# Recognition of Ribosomal Protein uS9 by a Helical Minibinder

The target, bacterial small ribosomal subunit protein uS9: MKEVIDTVGRRKTSVARAFLTPGKGTVTVNKRPVEEYFKDEFKRQQALRPLTLCEKAEEFDVKINVQGGGLSGQSGAVSLAIARALTESDEALRAVLRTERLLTRDPRMVERKKFGRKKARKRFQFSKR

The starting binder, 63 residues long: MKEIIKLLKEQMKEIDKIVDKLDIMIDYYYDKGDKETAKMLERIGQKFLYIAFNIMMIVEELQ

Folding the sequences together gives this model.
């Protein structure tokens, strides 16, 4: 029996369902090649980042059904669905994916917002002197 | 038909609240070292997300 990993990711109003199977690196979105669906290289790279980060881009075939929202939200939903599928295929990948914030629906909601306030505080203090 | 679609979209928002809470709990239990509880919560979250996916499919059919 072939094992198919079936996960769902959601970003904003977009919902993506990913079907991960052992394969040679074929990725389709809504029955279209990923390069045709996500023509913008940045959105395509974002959607596939979990695969490239884990160096699994040629070990799995991925079939994606995505609905709702725009291409930006869909790209994030796809990324999340793939990341979750990868952790089901190999638990060791969880640490890498979690470190890169690829397993959270909204990385800013995980409260890594120290950037903005600390940077703004430093710059304003310096200029007021 | 519009009323049914509105109710379904409200259910999607409630599912988002549940999944968001589960995600926070999952991170907590992984950080605490309780991988068994975290994995159980992940499975539950995936079931809710499958429900949300099916609701969206129904909404698309009714539109």
């Amino acid at each position: 029996m072939k094992e198919v990993i079936d996960t769902v990711g959601r970003r904003k109003t977009s919902v993506a369902r990913a079907f991960l199977t052992p394969g040679k690196g074929t990725v389709t979105v809504n029955k279209r090649p990923v390069e045709e669906y996500f023509k913008d290289e940045f959105k395509r790279q974002q959607a596939l980042r979990p695969l490239t980060l884990c160096e699994k881009a040629e070990e799995f075939d991925v079939k994606i059904n995505v609905q709702g929202g725009g291409l930006s939200g869909q790209s994030g939903a796809v990324s999340l669905a793939i990341a979750r599928a990868l952790t089901e295929s190999d638990e060791a990948l969880r640490a890498v994916l979690r470190t890169e914030r690829l397993l959270t629906r909204d990385p800013r909601m995980v409260e890594r917002k120290k950037f903005g306030r600390k940077k703004a505080r430093k710059r304003f203090q310096f200029s007021k002197r | 038909m519009k009323e049914i679609i509105k109710l379904l979209k409200e259910q999607m928002k409630e599912i988002d609240k549940i999944v968001d809470k589960l995600d926070i709990m999952i991170d907590y239990y992984y950080d605490k070292g309780d991988k068994e509880t975290a994995k159980m919560l992940e499975r539950i979250g995936q079931k809710f997300l499958y429900i949300a996916f099916n609701i969206m499919m129904i909404v698309e059919e009714l539109q």

The site on the target has two parts. Its strands present Asp6, Thr7, Val8, Arg10, Val15, Arg17 and Asn65, while nearby helices and a loop supply the positive charges of Arg84, Arg94, Arg98 and Arg105. The binder's first helix faces arginines with a row of aspartates, and its second lays Gln46, Leu49, Tyr50 and Phe53 against the strands.

Each candidate carries one or more swaps in the template, the best binder so far. All structures and binding effects described here come from computation, not measurement.

## Tyr30Phe

Next to the template, the Tyr30Phe candidate is predicted to bind about equally well. On the first helix, Tyr30 hydrogen-bonds to target Arg94 and rests against both it and Arg98. Phenylalanine lacks the hydroxyl and keeps only the Arg98 packing, which suggests that the hydrogen bond is worth little. The template is unchanged.

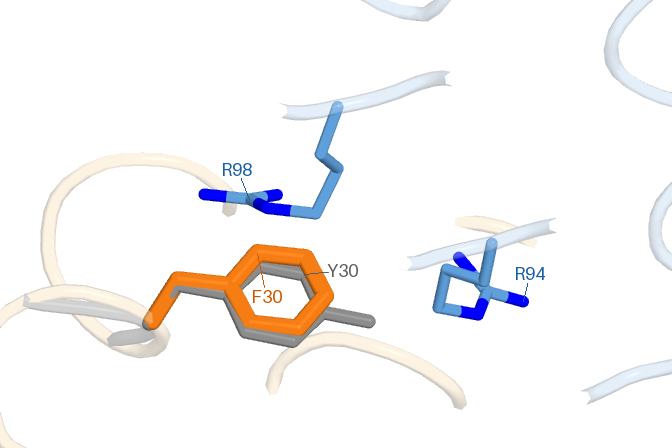
Tyr30Phe beside target Arg94 and Arg98, with the old binder laid onto the new pose, the old side chain gray, the new one orange and target residues blue. Only one of the repeated predictions is pictured each time, with dashes for its possible hydrogen bonds; the text goes by what most predictions agree on, which may be fewer bonds.

## Met56Ala

When it comes to Met56Ala, predicted binding stays about where it was. Met56, on the second helix, only grazes target Gln67, so there may be little to lose. The alanine candidate cannot be placed reliably, which leaves that reading uncertain. Methionine stays.

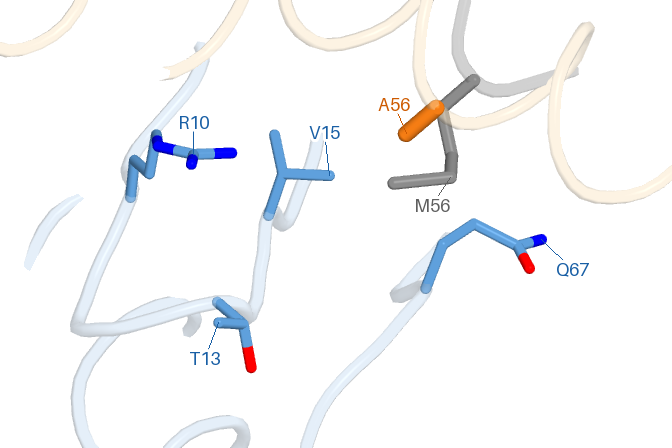
Met56Ala with target Arg10, Thr13, Val15 and Gln67.

## Tyr50His

Owing to Tyr50His, the modelled complex strengthens. Tyr50 lies against target Asp6, Val8 and Arg17 and hydrogen-bonds to the Asp6 backbone. Histidine keeps these neighbours, adds target Thr7 and bonds to the Asp6 side chain instead. Its smaller ring, with nitrogens able to donate a hydrogen bond, probably suits this partly polar patch better. This candidate becomes the template.

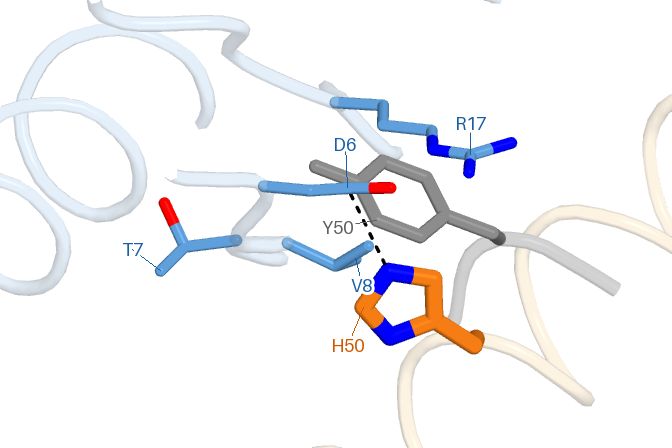
Tyr50His with target Asp6, Thr7, Val8 and Arg17.

## Tyr28Gln and His50Asp

If Tyr28Gln and His50Asp are tested together, the candidate is expected to fall far behind the template. Tyr28, on the first helix, touches and hydrogen-bonds to target Gln125, while His50 bonds to target Asp6. No dependable pose emerges after the swaps. An aspartate facing Asp6 could be repelled, but losing the tyrosine may also matter. Neither swap is kept.

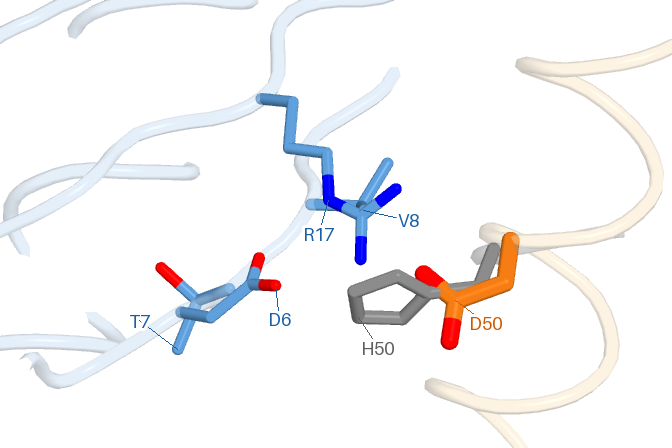
His50Asp with target Asp6, Thr7, Val8 and Arg17.

## Asp16Pro and Lys32His

Once Asp16Pro and Lys32His enter the first helix, the predicted interaction persists at about the same strength. Proline gives up Asp16's salt bridge to target Arg10 and its packing with Arg105, but still touches Arg10. Position 32 has no lasting target contact in either form.

The binder shifts: its Asp20 now pairs with target Arg10, its Glu60 hydrogen-bonds to target Gln67, and its Phe53 trades target Ala16 for Gln67. These adjustments may offset the lost bridge. The template stands.

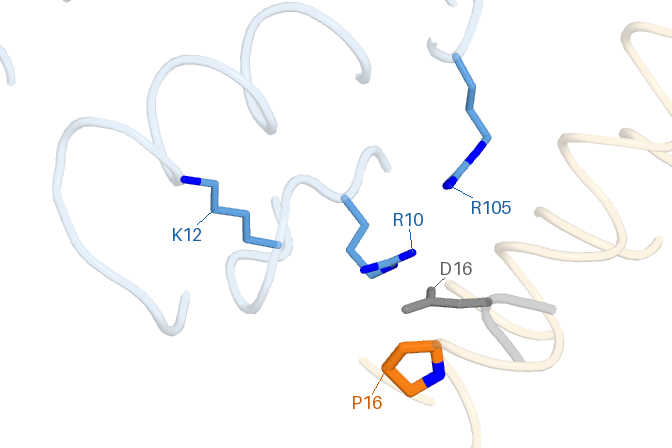
Asp16Pro with target Arg10, Lys12 and Arg105.

## Asp31Lys and Gln46Val

After Asp31Lys and Gln46Val, the computed affinity is far lower. Asp31 forms a salt bridge with target Arg98, and Gln46 lies against target Thr7 while hydrogen-bonding to the Val8 backbone. Lysine reverses the first residue's charge, and valine's side chain cannot make the second's hydrogen bond. Either could be responsible, and the candidate has no trustworthy pose to examine. Both swaps are dropped.

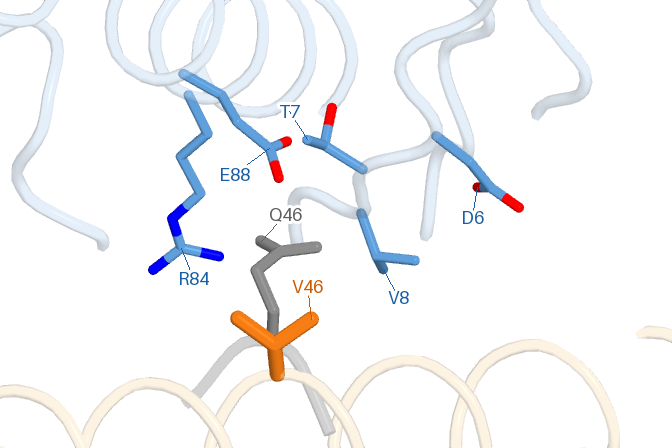
Gln46Val with target Asp6, Thr7, Val8, Arg84 and Glu88.

## Asp23Glu, Tyr30Phe and Met57Glu

Compared with the template, the candidate with Asp23Glu, Tyr30Phe and Met57Glu is predicted to bind better. Position 23 loses its salt bridge to target Arg84 and merely brushes Thr104, Arg105 and Asp106. Position 30 still rests on target Arg94 but sheds its hydrogen bonds to that residue and Glu91.

The new contacts are on the second helix. Where Met57 hardly reaches target Gln67, Glu57 packs against it and bonds to it through the binder's backbone, and binder Phe53 also meets Gln67. This closer fit may explain the gain, though no swap can be credited alone. All three enter the template.

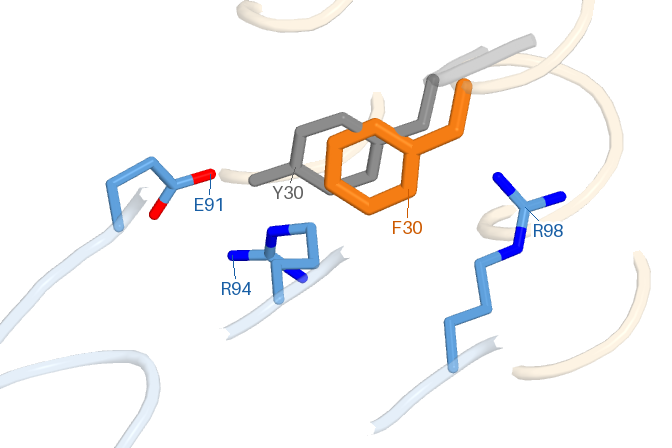
Tyr30Phe with target Glu91, Arg94 and Arg98.

## Glu57His

With Glu57His, predicted binding gets worse. Histidine preserves the packing and backbone hydrogen bond with target Gln67 and even adds a side-chain bond, so the local contacts do not explain the decline. Farther away, binder Met12 loses touch with target Arg10, and binder Asp16 with target Arg105. Those losses, or the removal of a negative charge near a basic target, may be the cost. Glu57 stays.

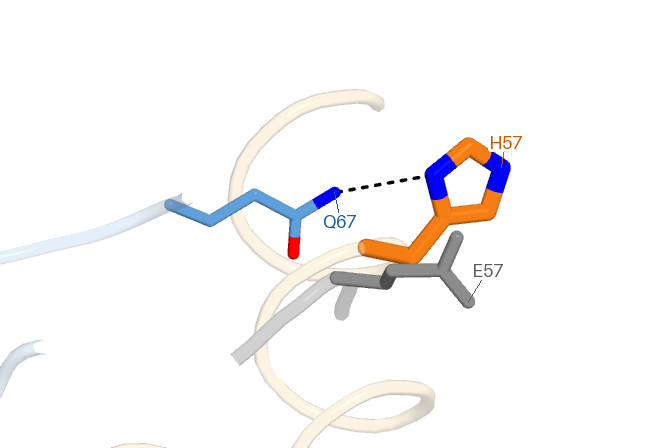
Glu57His with target Gln67.

## Met12Trp and Glu23Leu

Owing to Met12Trp and Glu23Leu, both on the first helix, the modelled complex weakens sharply. Met12 touches target Arg10, and tryptophan extends that contact to Thr13 and Val15. Leu23, like the glutamate, only skims the target, now at Arg84, Leu103 and Arg105, while binder Asp16 loses its packing with target Arg105. The bulky ring may fit awkwardly, or the arginines may need an acid nearby; the contacts do not settle it. Neither swap is retained.

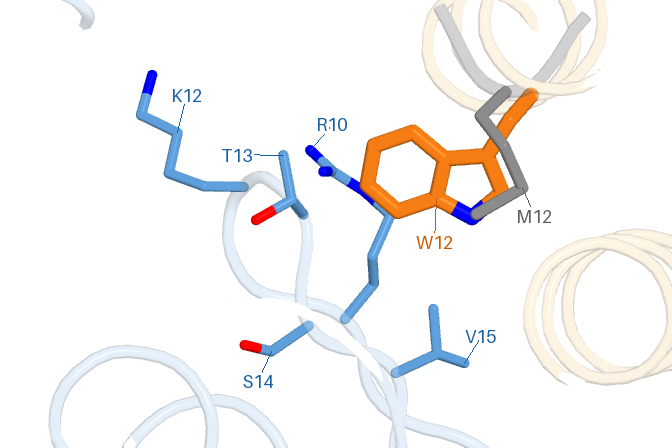
Met12Trp with target Arg10, Lys12, Thr13, Ser14 and Val15.

## Glu23Leu and Phe53Ile

If Glu23Leu is tested with Phe53Ile, the pair is expected to come out far behind the template. Glu23 has only glancing contacts, but Phe53 spreads across target Val15, Ala16, Arg17, Asn65 and Gln67. The candidate's pose is unresolved. Branched isoleucine probably cannot cover the strands as a flat ring does, although the lost charge at position 23 may contribute. The template is unchanged.

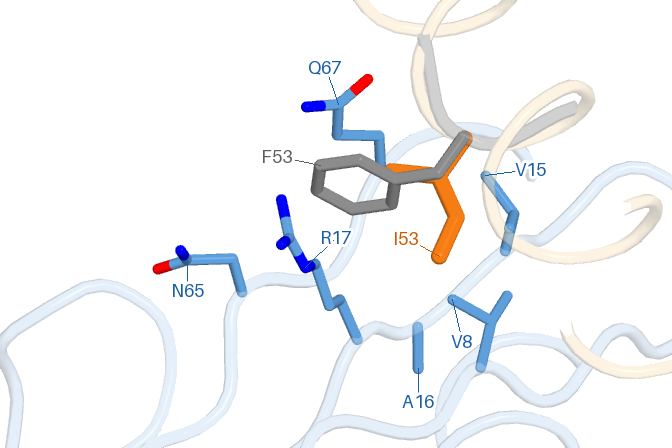
Phe53Ile, laid onto the earlier design's pose, with target Val8, Val15, Ala16, Arg17, Asn65 and Gln67.

## Glu23Val and Gln46Tyr

Once Glu23Val and Gln46Tyr are introduced, the predicted interaction weakens greatly, and the binder has no reliable placement. Valine removes an acid near target Arg105 and is less suited to a helix. Tyrosine may be too large to reproduce glutamine's fit against target Thr7 and the Val8 backbone. The effects cannot be separated, and both swaps are set aside.

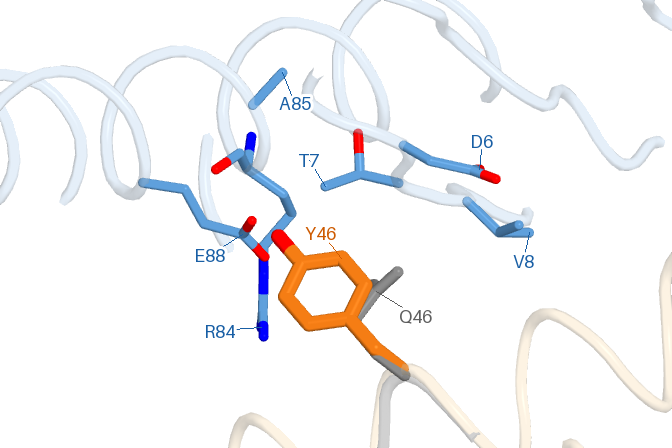
Gln46Tyr, laid onto the earlier design's pose, with target Asp6, Thr7, Val8, Arg84, Ala85 and Glu88.

## Phe53Tyr

After Phe53Tyr, the computed affinity is about the same. The ring still covers target Val15, Arg17, Asn65 and Gln67, exchanges Ala16 for Val8 and gains a hydrogen bond to Gln67. That bond may simply repay the cost of taking the hydroxyl out of water, leaving the ring to do the work. Phe53 stays.

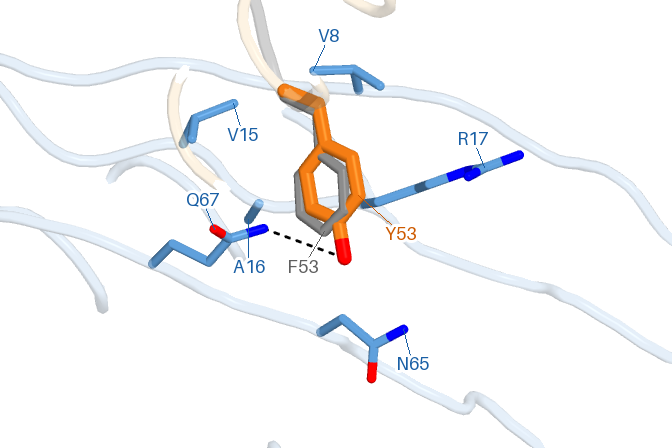
Phe53Tyr with target Val8, Val15, Ala16, Arg17, Asn65 and Gln67.

## Asp16Ser, Asp27Glu and Phe30Tyr

Next to the template, the candidate with Asp16Ser, Asp27Glu and Phe30Tyr is predicted to bind about equally well. Ser16 replaces the salt bridge to target Arg10 with a hydrogen bond, Glu27 preserves the bridge to target Arg98, and Tyr30 adds a hydrogen bond to its packing with target Arg94.

Elsewhere, binder Glu23 gains a bridge to target Arg105, while binder Met12, Lys39 and Met56 lose their packing with target Arg10, Glu91 and Val15, respectively. Gains and losses appear to cancel, and the template stands.

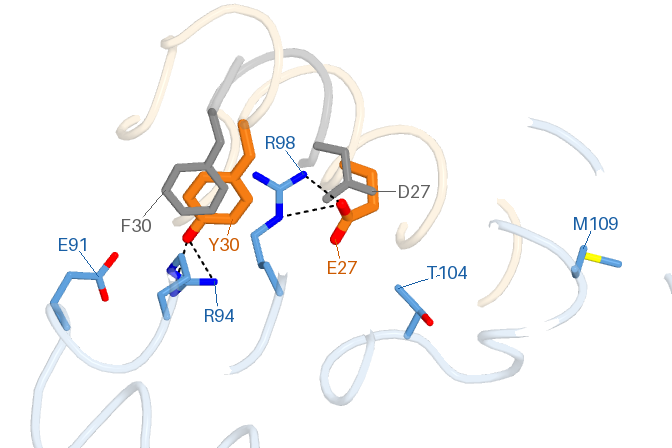
Phe30Tyr and Asp27Glu with target Glu91, Arg94, Arg98, Thr104 and Met109.

## Phe30Gln, Leu49Trp and Phe53His

When it comes to Phe30Gln, Leu49Trp and Phe53His, predicted binding gets much worse. In the template, Phe30 rests on target Arg94, Leu49 on target Val8, and Phe53 on the strands around target Val15. The swaps make both phenylalanine positions more polar and add bulk at position 49. Any of them could disturb the packing, and no credible pose shows which. None is carried forward.

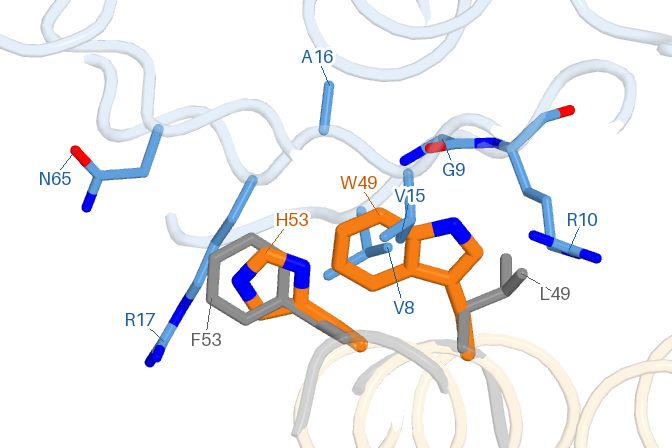
Phe53His and Leu49Trp, laid onto the earlier design's pose, with target Val8, Gly9, Arg10, Val15, Ala16, Arg17 and Asn65.

## Leu49Val

Owing to Leu49Val alone, the modelled complex weakens greatly. Leu49 makes a hydrophobic contact with target Val8, whereas the valine candidate cannot be positioned with confidence. Valine is also nonpolar, but it is shorter and branches next to the backbone, so it may fall short of Val8 or unsettle the helix. Leucine stays.

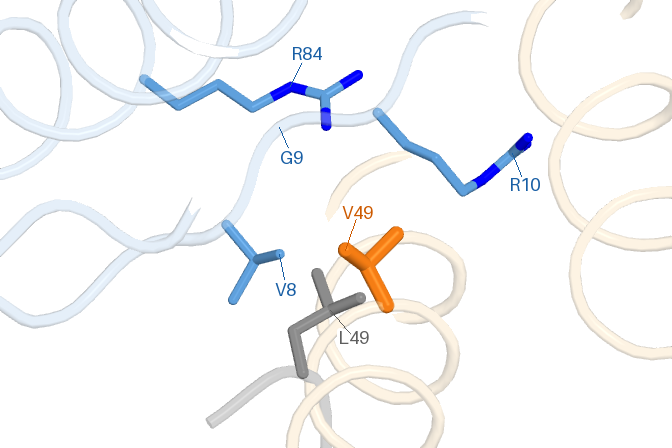
Leu49Val with target Val8, Gly9, Arg10 and Arg84.

## Asp27Glu and Ala52Leu

If Asp27Glu and Ala52Leu are tested together, the candidate is expected to come out ahead of the template. The longer Glu27 keeps the salt bridge to target Arg98 and also reaches Thr104. On the second helix, Leu52 settles against target Val15, which alanine scarcely meets.

Binder Glu23 gains packing and a salt bridge with target Arg105, and the backbone of binder Phe53 bonds to target Gln67. In exchange, binder Met12, Asp16 and Glu57 lose packing with target Arg10, Arg105 and Gln67, respectively. Better burial of Val15 is a plausible source of the gain, but neither swap is tested alone. Both are kept.

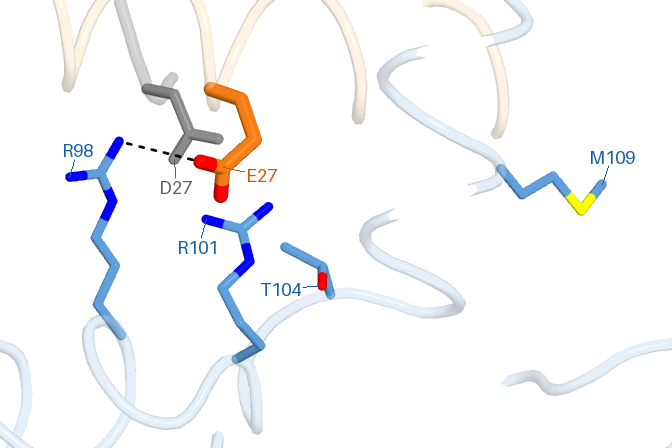
Asp27Glu with target Arg98, Arg101, Thr104 and Met109.

## The resulting binder

The best design overall: MKEIIKLLKEQMKEIDKIVDKLEIMIEYYFDKGDKETAKMLERIGQKFLHILFNIMEIVEELQ

It carries Asp23Glu, Asp27Glu, Tyr30Phe, Tyr50His, Ala52Leu and Met57Glu. It is predicted to bind far better than the starting binder, and its interface is modelled with confidence.

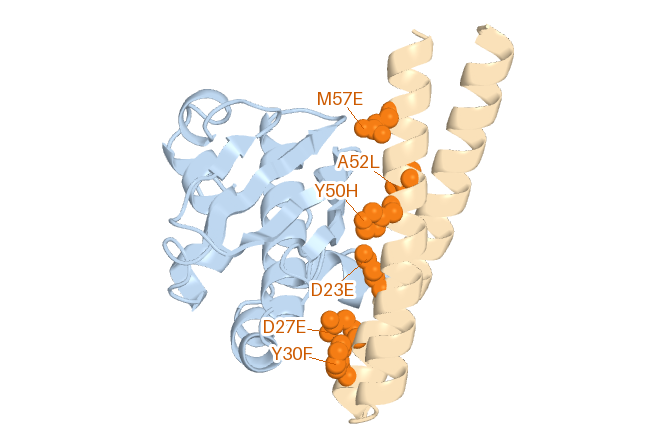
The whole final complex, with the target pale blue, the binder pale orange and the side chains that differ from the start as orange spheres.

## What uS9 wants from a binder

Against the target's strands, the predictions favor closely fitted side chains on the binder's second helix. Leu49 on target Val8 has the clearest support. Phenylalanine or tyrosine at position 53 covers target Val15, Arg17, Asn65 and Gln67, and Leu52 adds packing on Val15, while Met56 appears dispensable. The favored polar partners are His50 for target Asp6, Glu57 beside target Gln67 and, on evidence from combined swaps only, Gln46 for the target's Val8 backbone.

Against the arginines, the predictions favor acids. In the final model, binder Asp16 pairs with target Arg10, Asp20 with Arg105, Glu23 with Arg84 and Arg105, Glu27 and Asp31 with Arg98, and Glu42 with Arg94. Binder Lys39 answers target Glu91. Position 16 seems tolerant, and either phenylalanine or tyrosine serves at position 30.

The predictions argue directly against valine at binder position 49 and histidine in place of Glu57. With less certainty, because the swaps come in combination, they also disfavor tryptophan at 12 or 49, a nonpolar residue at 23, a positive charge at 31, valine or tyrosine at 46, aspartate at 50, and isoleucine or histidine at 53. Overall, they appear to reward matched shape and charge more than an extra hydrogen bond.